The target is a protein N-acetyltransferase of the RimJ/RimL family from Arthrobacter.

Target sequence: MLTLEEIFPPFGLVLRTPRVELRLIRDSELPQLIAAVRSGIHEPGKSPFSVAWSEAPEHELPANTAQFHWGARSRFTPENWDLAFGIWHDGELIGSQSLMAKEFAAFRVVSSGSWMRKSSQGQGLGKEMRAAILLYAFDHLGAEVAESAAAVWNGRSLGVSHTLGYRDNGRHREPSAQGPAEIQQLRLDAADFRRPDWELEVEGHEAFARFIGLDA

Starting binder: MSEEEYQILRLKLKRLIEDTTDERERRRFERLLRRLEEAMSGGSDDETAERVVRQATRVLNRHRPHKFEF

Predicted starting complex, target first:
């Protein structure tokens, strides 16, 4: 009998830091993820996301959240993918950190986006989880560039990115109900990455690399 | 729904289409965009327009394009 990881190798990929574990979210864990969202991510009316998914009607949010994660798996190809990791800290699912690529083999560029429940913020976990995906992307996948973005008003998120070595890379505008929102684009070249003083533990890389055609 | 709200929804859906790599999904979103634009121009009754808005909003909430670091 095949395991889920044998059927879809991204489920076997696990990244571990001193305090957090990143892995894909199983169906049995979706209630916990939805509870994390409902506990609060941001101040009401101050969504930092391009789409205000966290402020969808309460009765719609569970299915929307489940279908986002199911969709990331369903759309997954060797060339174009979203590793939408859940973040576990002290056995609790506290947020999500995506690592994404389009035509990875041709461009060697990854991008990322993230959120964390408010009660877990302010403890350095955001920096740690971002460092985890960067270590994985640069050291295991052979990425050369990491891209990201944050609203210009989000000083905490920008601070994490700058601490890790990202540079400002122009600005982009998003339409919003309050007028155009200004988004800081960010770029990190592998050589500029300010590495943590801890080692990333990785499980399942070889199977994942074969799955996306990299044969690491 | 105000004209401004329709425009914001339309622009975000156009952006999703540009970033969609799966051809079947892209065609589905393009059909949805055409229906949204028809509703904006008054080419649909109120119930149809309301349904299109809900569908476009649901698509965006379930795809969550252009993710930012928070």
């Amino acid at each position: 009998m095949l395991t889920l990881e044998e059927i879809f190798p991204p489920f076997g990929l696990v990244l571990r830091t001193p305090r957090v574990e990143l892995r894909l979210i199983r169906d049995s864990e979706l209630p916990q993820l939805i509870a994390a969202v409902r506990s609060g991510i941001h101040e009401p009316g101050k969504s930092p996301f391009s789409v205000a998914w966290s402020e969808a009607p309460e009765h719609e949010l569970p299915a929307n959240t489940a279908q986002f994660h199911w969709g990331a798996r369903s759309r997954f190809t060797p060339e174009n993918w979203d590793l939408a990791f859940g973040i576990w800290h002290d056995g609790e699912l506290i947020g999500s950190q995506s690592l994404m690529a389009k035509e990875f083999a041709a461009f060697r560029v990854v991008s990322s986006g993230s959120w964390m429940r408010k009660s877990s913020q302010g403890q350095g976990l955001g920096k740690e989880m971002r460092a985890a995906i960067l270590l994985y992307a640069f050291d295991h996948l052979g990425a050369e560039v990491a891209e990201s973005a944050a609203a210009v008003w989000n000083g905490r998120s920008l601070g994490v990115s700058h601490t890790l070595g990202y540079r400002d890379n122009g600005r982009h505008r998003e339409p919003s109900a309050q007028g155009p929102a200004e988004i800081q684009q960010l770029r990190l070249d592998a050589a500029d990455f300010r590495r943590p003083d801890w080692e990333l533990e990785v499980e399942g890389h070889e199977a994942f690399a074969r799955f996306i055609g990299l044969d690491a | 729904m105000s004209e401004e709200e329709y425009q914001i929804l339309r622009l975000k859906l156009k952006r999703l289409i540009e970033d969609t790599t799966d051809e079947r999904e892209r065609r589905r979103f393009e059909r949805l965009l055409r229906r949204l634009e028809e509703a904006m121009s008054g080419g649909s009754d109120d119930e149809t327009a309301e349904r299109v808005v809900r569908q476009a909003t649901r698509v965006l909430n379930r795809h969550r394009p252009h993710k930012f670091e928070f």

Every structure and every effect on binding described here is a computed prediction, not a measurement.

Q: The starting binder is the first template. Its R28, in helix 2, has no steady target contact, while E69, in the C-terminal tail, forms a salt bridge with target R130 and hydrogen bonds to target S112, S114 and S148. Does R28A+E69A damage predicted binding?

A: It does; binding suffers. A69 keeps only backbone hydrogen bonds, to target A149 and S157. Losing the glutamate's polar network is the likelier cause, though the edits are not separated.

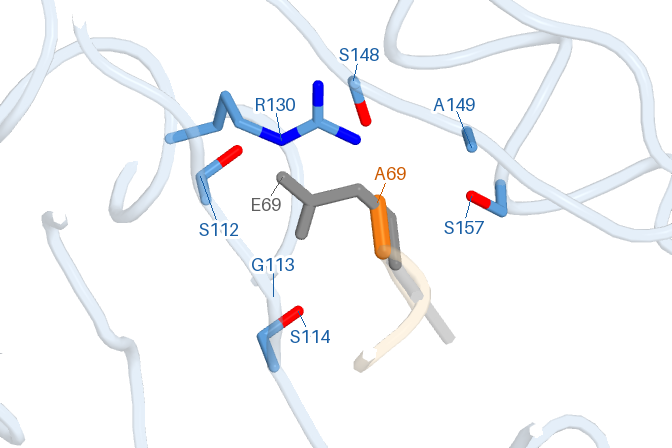
E69A near target S112, S114, R130 and S148, with the old side chain gray, the new one orange and target residues blue. Only one of the repeated predictions is pictured each time, with dashes for its possible hydrogen bonds; the text counts only contacts that most of the models share.

Q: Binder L11, in helix 1, rests on target P175, and N61, in helix 3, grazes target W53 and its neighbors. What does L11I+N61L do to the modelled strength of the complex?

A: Nothing notable. I11 keeps the proline contact and L61 settles against target W53 and A56. Binder E25 loses its salt bridge to target R75, which may offset any gain.

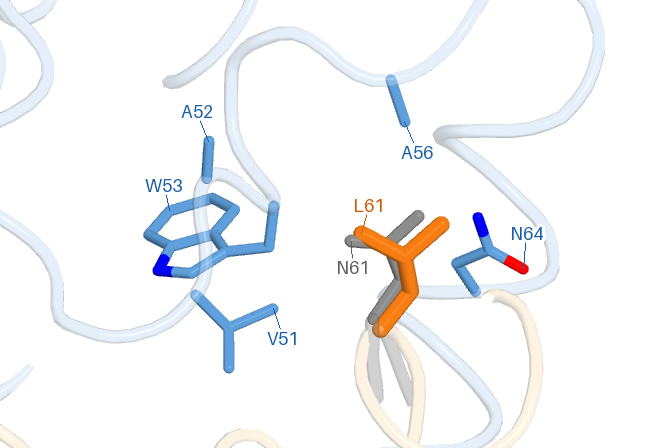
N61L beside target V51, W53 and A56.

Q: In the tail, K67 pairs with target D82 and hydrogen-bonds to target S98, while F70 lies against target I41, H42, P48 and F49. True or false: K67R+F70Q would boost predicted affinity.

A: True, it goes up, and this variant becomes the template. R67 keeps the salt bridge. Q70 still meets target P48 and F49, adds target W115, and hydrogen-bonds to the backbone of target I41 and M116. An amide can satisfy backbone groups that a phenyl ring cannot, which may explain the gain, although R67 could contribute.

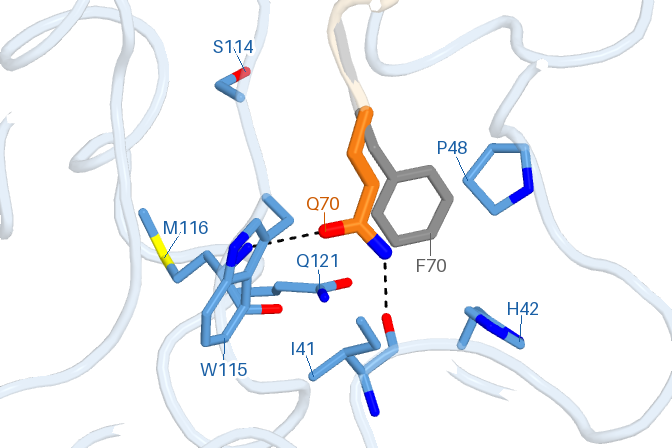
F70Q among target I41, P48, W115 and M116.

Q: Tail residue R64 lies on target W53 and F68 and hydrogen-bonds to target T65; E69 holds target R130 and nearby serines. Is R64M+E69A expected to harm binding?

A: It is; binding suffers. M64 moves to target V51, A69 keeps just a backbone bond to target A149, and binder R67 lets go of target D82. The loss of charged anchors probably matters.

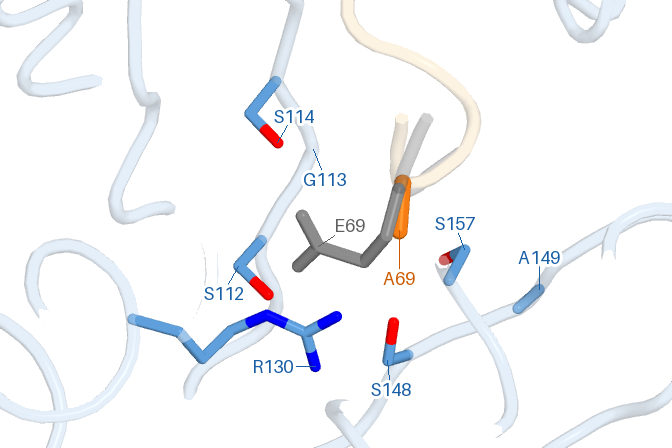
E69A beside target S112, S114 and R130.

Q: The binder's own F68 sits among target F49, S50, A149, E174 and I183, and R64 leans on target W53 and F68. How does R64M+F68L affect the computed strength of the complex?

A: Not notably. L68 keeps most of the ring's contacts and the backbone bond to target S114. M64 again shifts to target V51, while binder P65 takes over the target's aromatic pair. R64M can thus be tolerated, pointing to E69A in the previous variant.

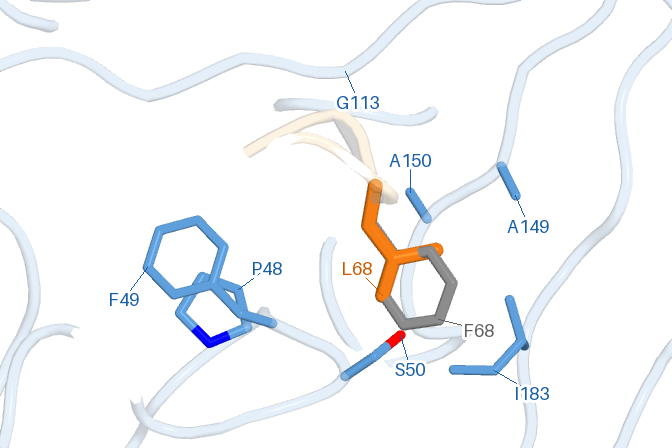
F68L among target F49, A149 and I183.

Q: Binder R62, in helix 3, hydrogen-bonds to target N64 and Q67, and E69 pairs with target R130. True or false: R62Y+E69L would raise modelled affinity.

A: False; it falls sharply. No reliable pose emerges, so new contacts cannot be read. Leucine has no way to replace the carboxylate's bonds, but R62Y may share the blame.

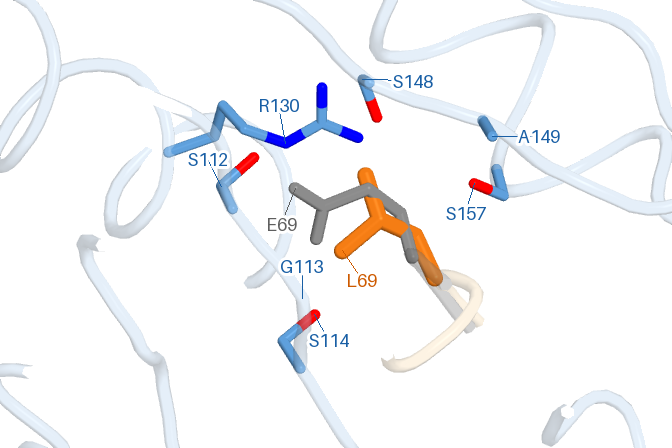
E69L with target S114, R130 and S148.

Q: Binder R15, in helix 1, forms a salt bridge with target E174, as E69 does with target R130. Assess whether R15I+E69A damages predicted binding.

A: It does, badly. I15 only brushes target E174, and A69 is left with backbone bonds. Removing charge pairs at separate sites plausibly compounds the cost.

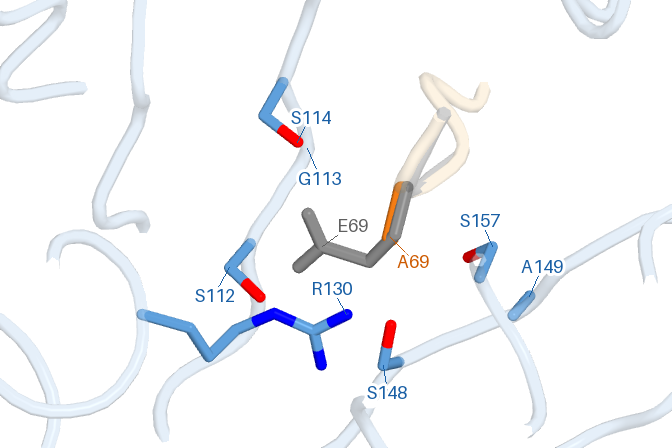
E69A near target R130, A149 and S157.

Q: Binder L60, in helix 3, touches target V51, and Q70 hydrogen-bonds to the backbone of target I41 and M116. What does L60Y+Q70E do to the expected strength of the complex?

A: It weakens it greatly, leaving the binder's placement uncertain. Glutamate lacks glutamine's hydrogen-bond donor and adds charge beside E69 and the chain's terminal carboxylate. That could be the trouble, as could the bulk of Y60.

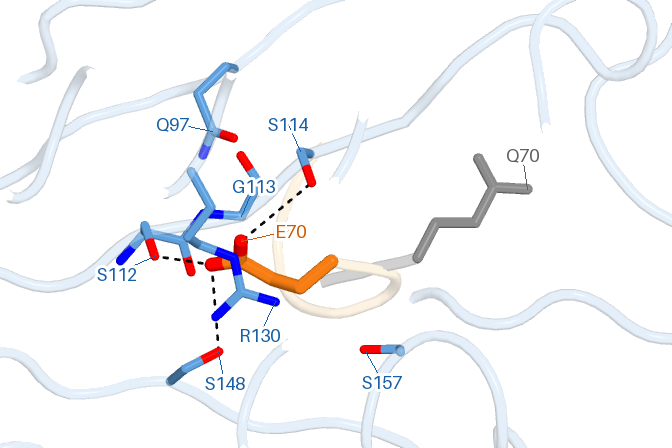
Q70E with target Q97, S114 and R130.

Q: Binder K12, in helix 1, bonds to the backbone of target S50 and P175 and pairs with target E174; E69 engages target R130 and the serines. True or false: K12L+E69A would boost computed affinity.

A: False; it goes down. L12 lies against target S50, V51 and P175 without lysine's polar bonds, and A69 again binds only through its backbone. The added nonpolar contact apparently cannot cover these losses.

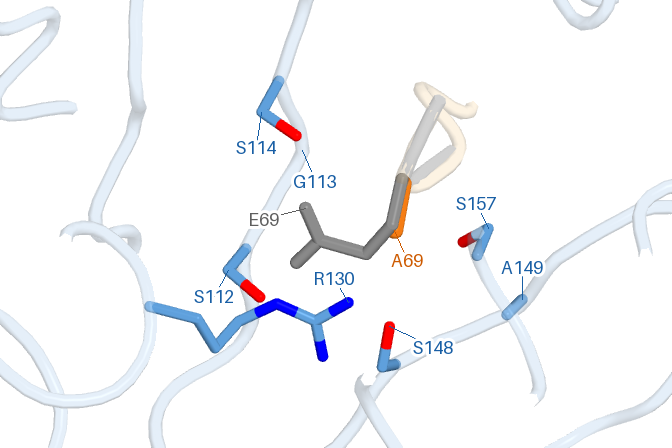
E69A facing target S112, R130 and S148.

Q: Binder F68 and E69 make backbone bonds with target S114 and A149 respectively, alongside their side-chain contacts. Does F68Y+E69P hurt modelled binding?

A: It does; binding suffers. Y68 gains a hydrogen bond to target E174, but both backbone pairings disappear, along with the salt bridge to target R130. Proline has no amide hydrogen and restricts the chain, so it probably disturbs the tail's fit.

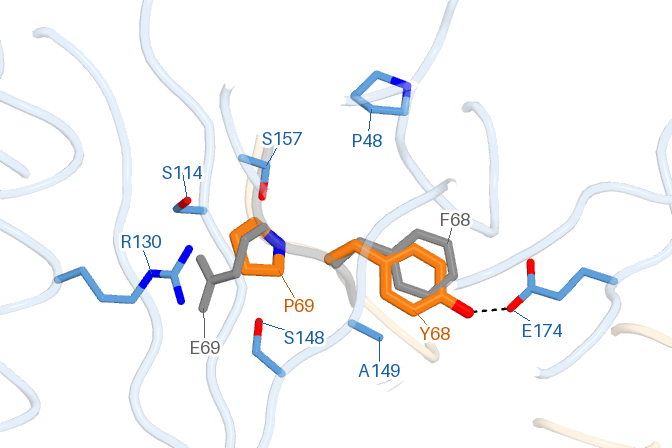
F68Y+E69P with target S114, R130, A149 and E174.

Q: Binder R67 pairs with target D82 and touches target M100, while binder F68 contacts target F49, A149 and I183. What does R67K+F68L do to the predicted strength of the complex?

A: Nothing notable. K67 keeps the salt bridge and bonds to target S98, and L68 holds those hydrophobic neighbors. Either positive residue seems to serve at 67, suggesting that F70Q drove the earlier gain.

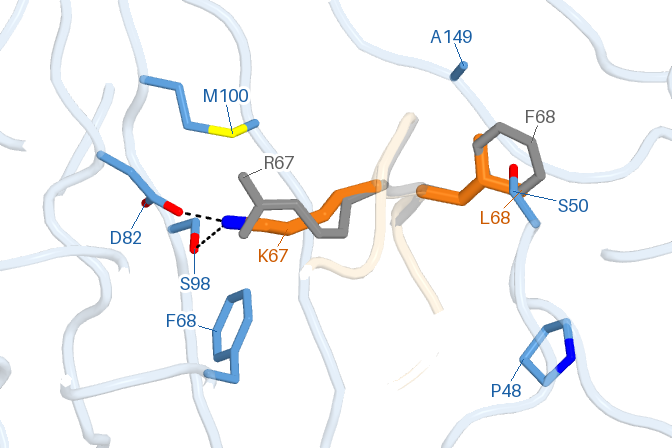
R67K+F68L near target D82, S98, M100 and A149.

Q: Binder K12 reaches target S50, P175 and E174, and D19, also in helix 1, forms a salt bridge with target K102. True or false: K12M+D19W would improve expected affinity.

A: False; it drops. M12 rests on target P175 and S176, and W19 retains only a backbone bond to target K102. These sites appear to prefer charged partners, though neither edit is tested alone.

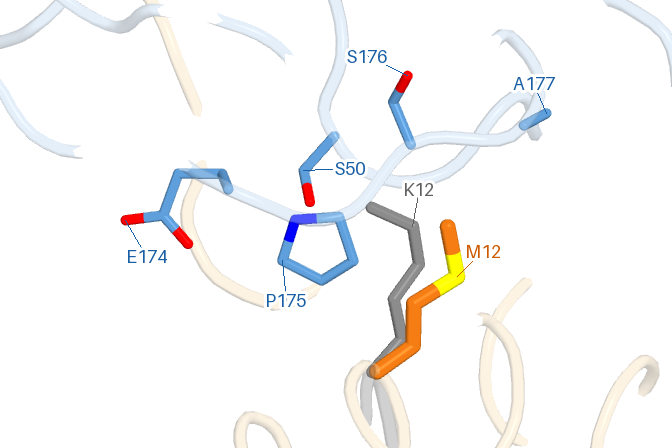
K12M beside target S50, E174, P175 and S176.

Q: Tail residue H66 makes only glancing contact with target S50 and E174, while binder F68 sits by target F49, A149 and I183. Assess whether H66F+F68L damages computed binding.

A: It doesn't; binding improves, and this variant becomes the template. F66 lies on target S50 and V51 and makes a backbone hydrogen bond to that serine, while L68 also reaches target A150. Binder K12 loses its bonds to target E174 and P175. Since F68L appeared in otherwise level variants, the new ring at 66 is the likelier source, perhaps helped by the smaller leucine.

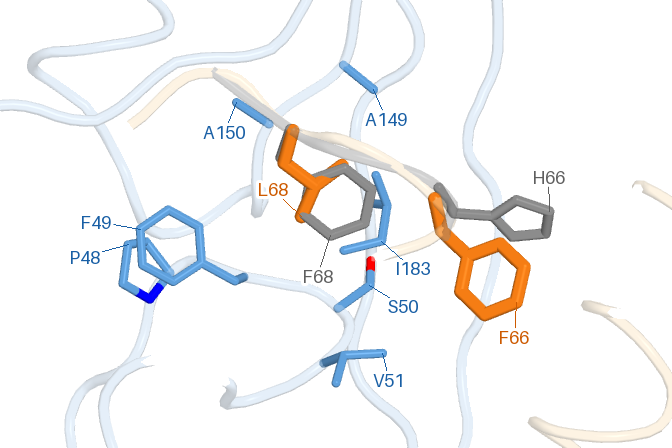
H66F+F68L against target F49, S50, V51 and A150.

Q: Binder R64 contacts target W53, T65 and F68, and the adjacent P65 sits on target V51. What does R64M+P65Q do to the modelled strength of the complex?

A: It weakens it. The residues trade partners: M64 goes to target V51, and Q65 to target W53 and F68. Binder F66 loses hold of target S50. As R64M was tolerated before, the proline may be what keeps this stretch in register.

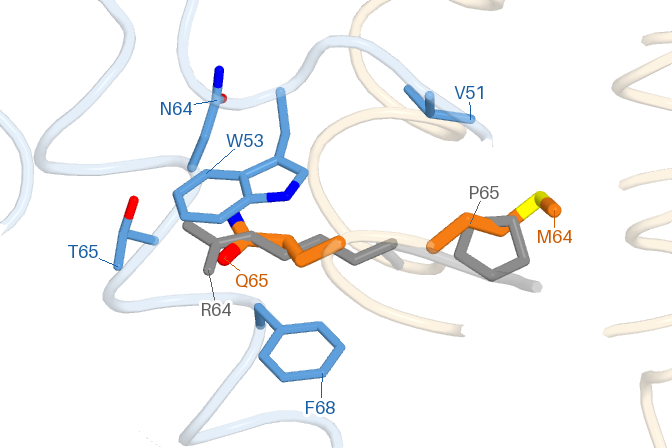
R64M+P65Q near target V51, W53 and F68, with the old binder laid onto the new pose.

Q: In helix 1, E4 skims target S176 and A177, and I8 touches target S176. True or false: E4A+I8Q would boost predicted affinity.

A: False; it stays level. A4 meets target A177, and Q8 lies against target P175 and S176. This edge of the interface seems permissive.

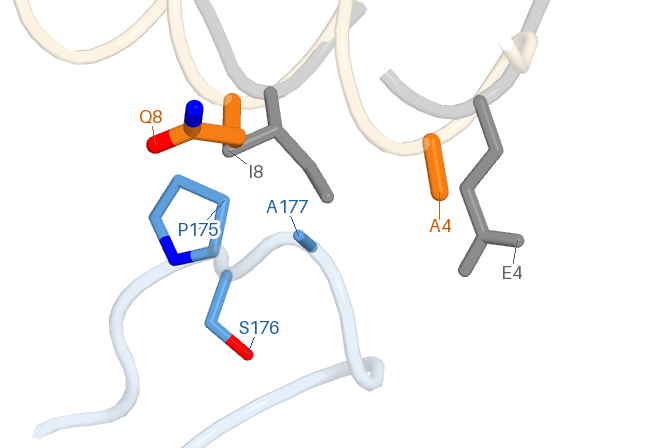
E4A+I8Q beside target P175, S176 and A177.

Q: Binder N61 lightly touches the region around target W53, and E69 is still bonded to target R130, S112 and S114. Is N61A+E69A expected to damage binding?

A: It is, severely, and no dependable pose remains. The recurring loss of E69 is the main suspect, but without contacts to inspect, the size of the drop is unexplained.

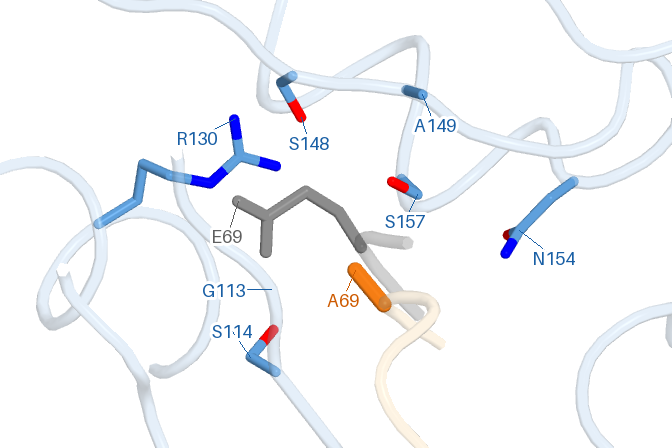
E69A with target S114, R130 and N154.

Q: Binder K12 now bonds only to the backbone of target S50, and P65 rests on target V51. How does K12H+P65Q affect the computed strength of the complex?

A: It weakens it greatly. H12 touches target S50 and bonds to the backbone of target P175. Q65 takes over target W53, T65 and F68, while binder R64 shifts toward target V51. The tail again appears to slip without proline, though H12 may add to the loss.

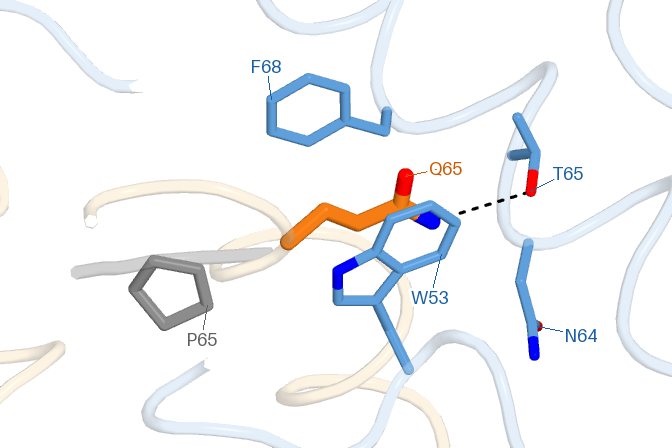
P65Q near target W53, T65 and F68, with the old binder laid onto the new pose.

Q: Binder I8 contacts target S176, and P65 contacts target V51. True or false: I8Q+P65Q would raise modelled affinity.

A: False; it falls steeply. Q8 gains a bond to the backbone of target S176, while Q65 again displaces binder R64 from target W53 and T65. I8Q was tolerated alongside E4A, so P65Q is the probable cause, despite its new hydrogen bonds.

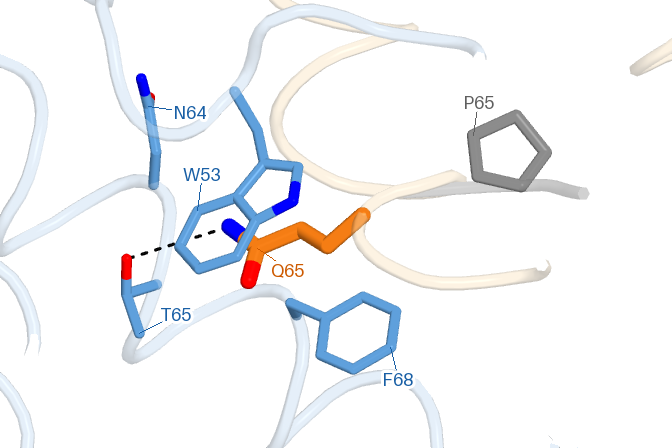
P65Q with target W53, N64 and T65, the old binder superimposed on the new pose.

The best design overall carries H66F+K67R+F68L+F70Q. It is predicted to bind far better than the starting binder, with a confidently modelled interface.

Its sequence: MSEEEYQILRLKLKRLIEDTTDERERRRFERLLRRLEEAMSGGSDDETAERVVRQATRVLNRHRPFRLEQ

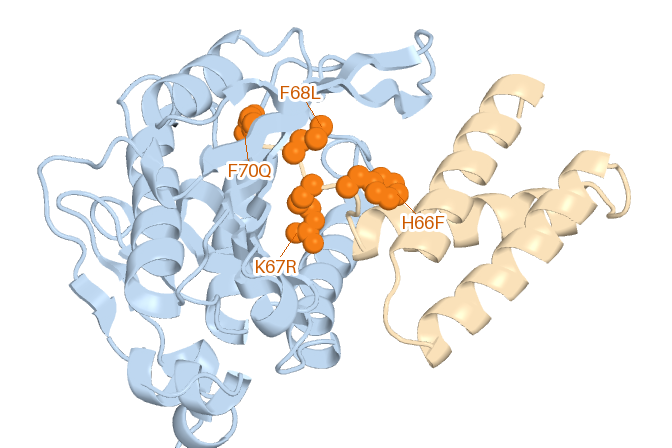
The whole final complex, with the target pale blue, the binder pale orange and the side chains that differ from the start as orange spheres.

The predictions favor a binder whose tail carries the interface. They favor glutamate at 69, facing target R130, S112 and S114, and a neutral amide at 70 for the backbone of target I41 and M116. Position 68 suits leucine or phenylalanine near target F49, A149 and I183, and 67 suits lysine or arginine opposite target D82. Phenylalanine at 66 covers target S50 and V51, while proline at 65 appears to keep the tail in register.

With less certainty, the predictions favor keeping the binder's charged K12, R15, D19 and R62, whereas positions 4, 8 and 11 tolerate the changes tried. Edits to avoid are alanine, leucine or proline at 69, glutamine at 65, and possibly glutamate at 70 or tyrosine at 60. Because edits always come in pairs, each single-position preference remains an inference.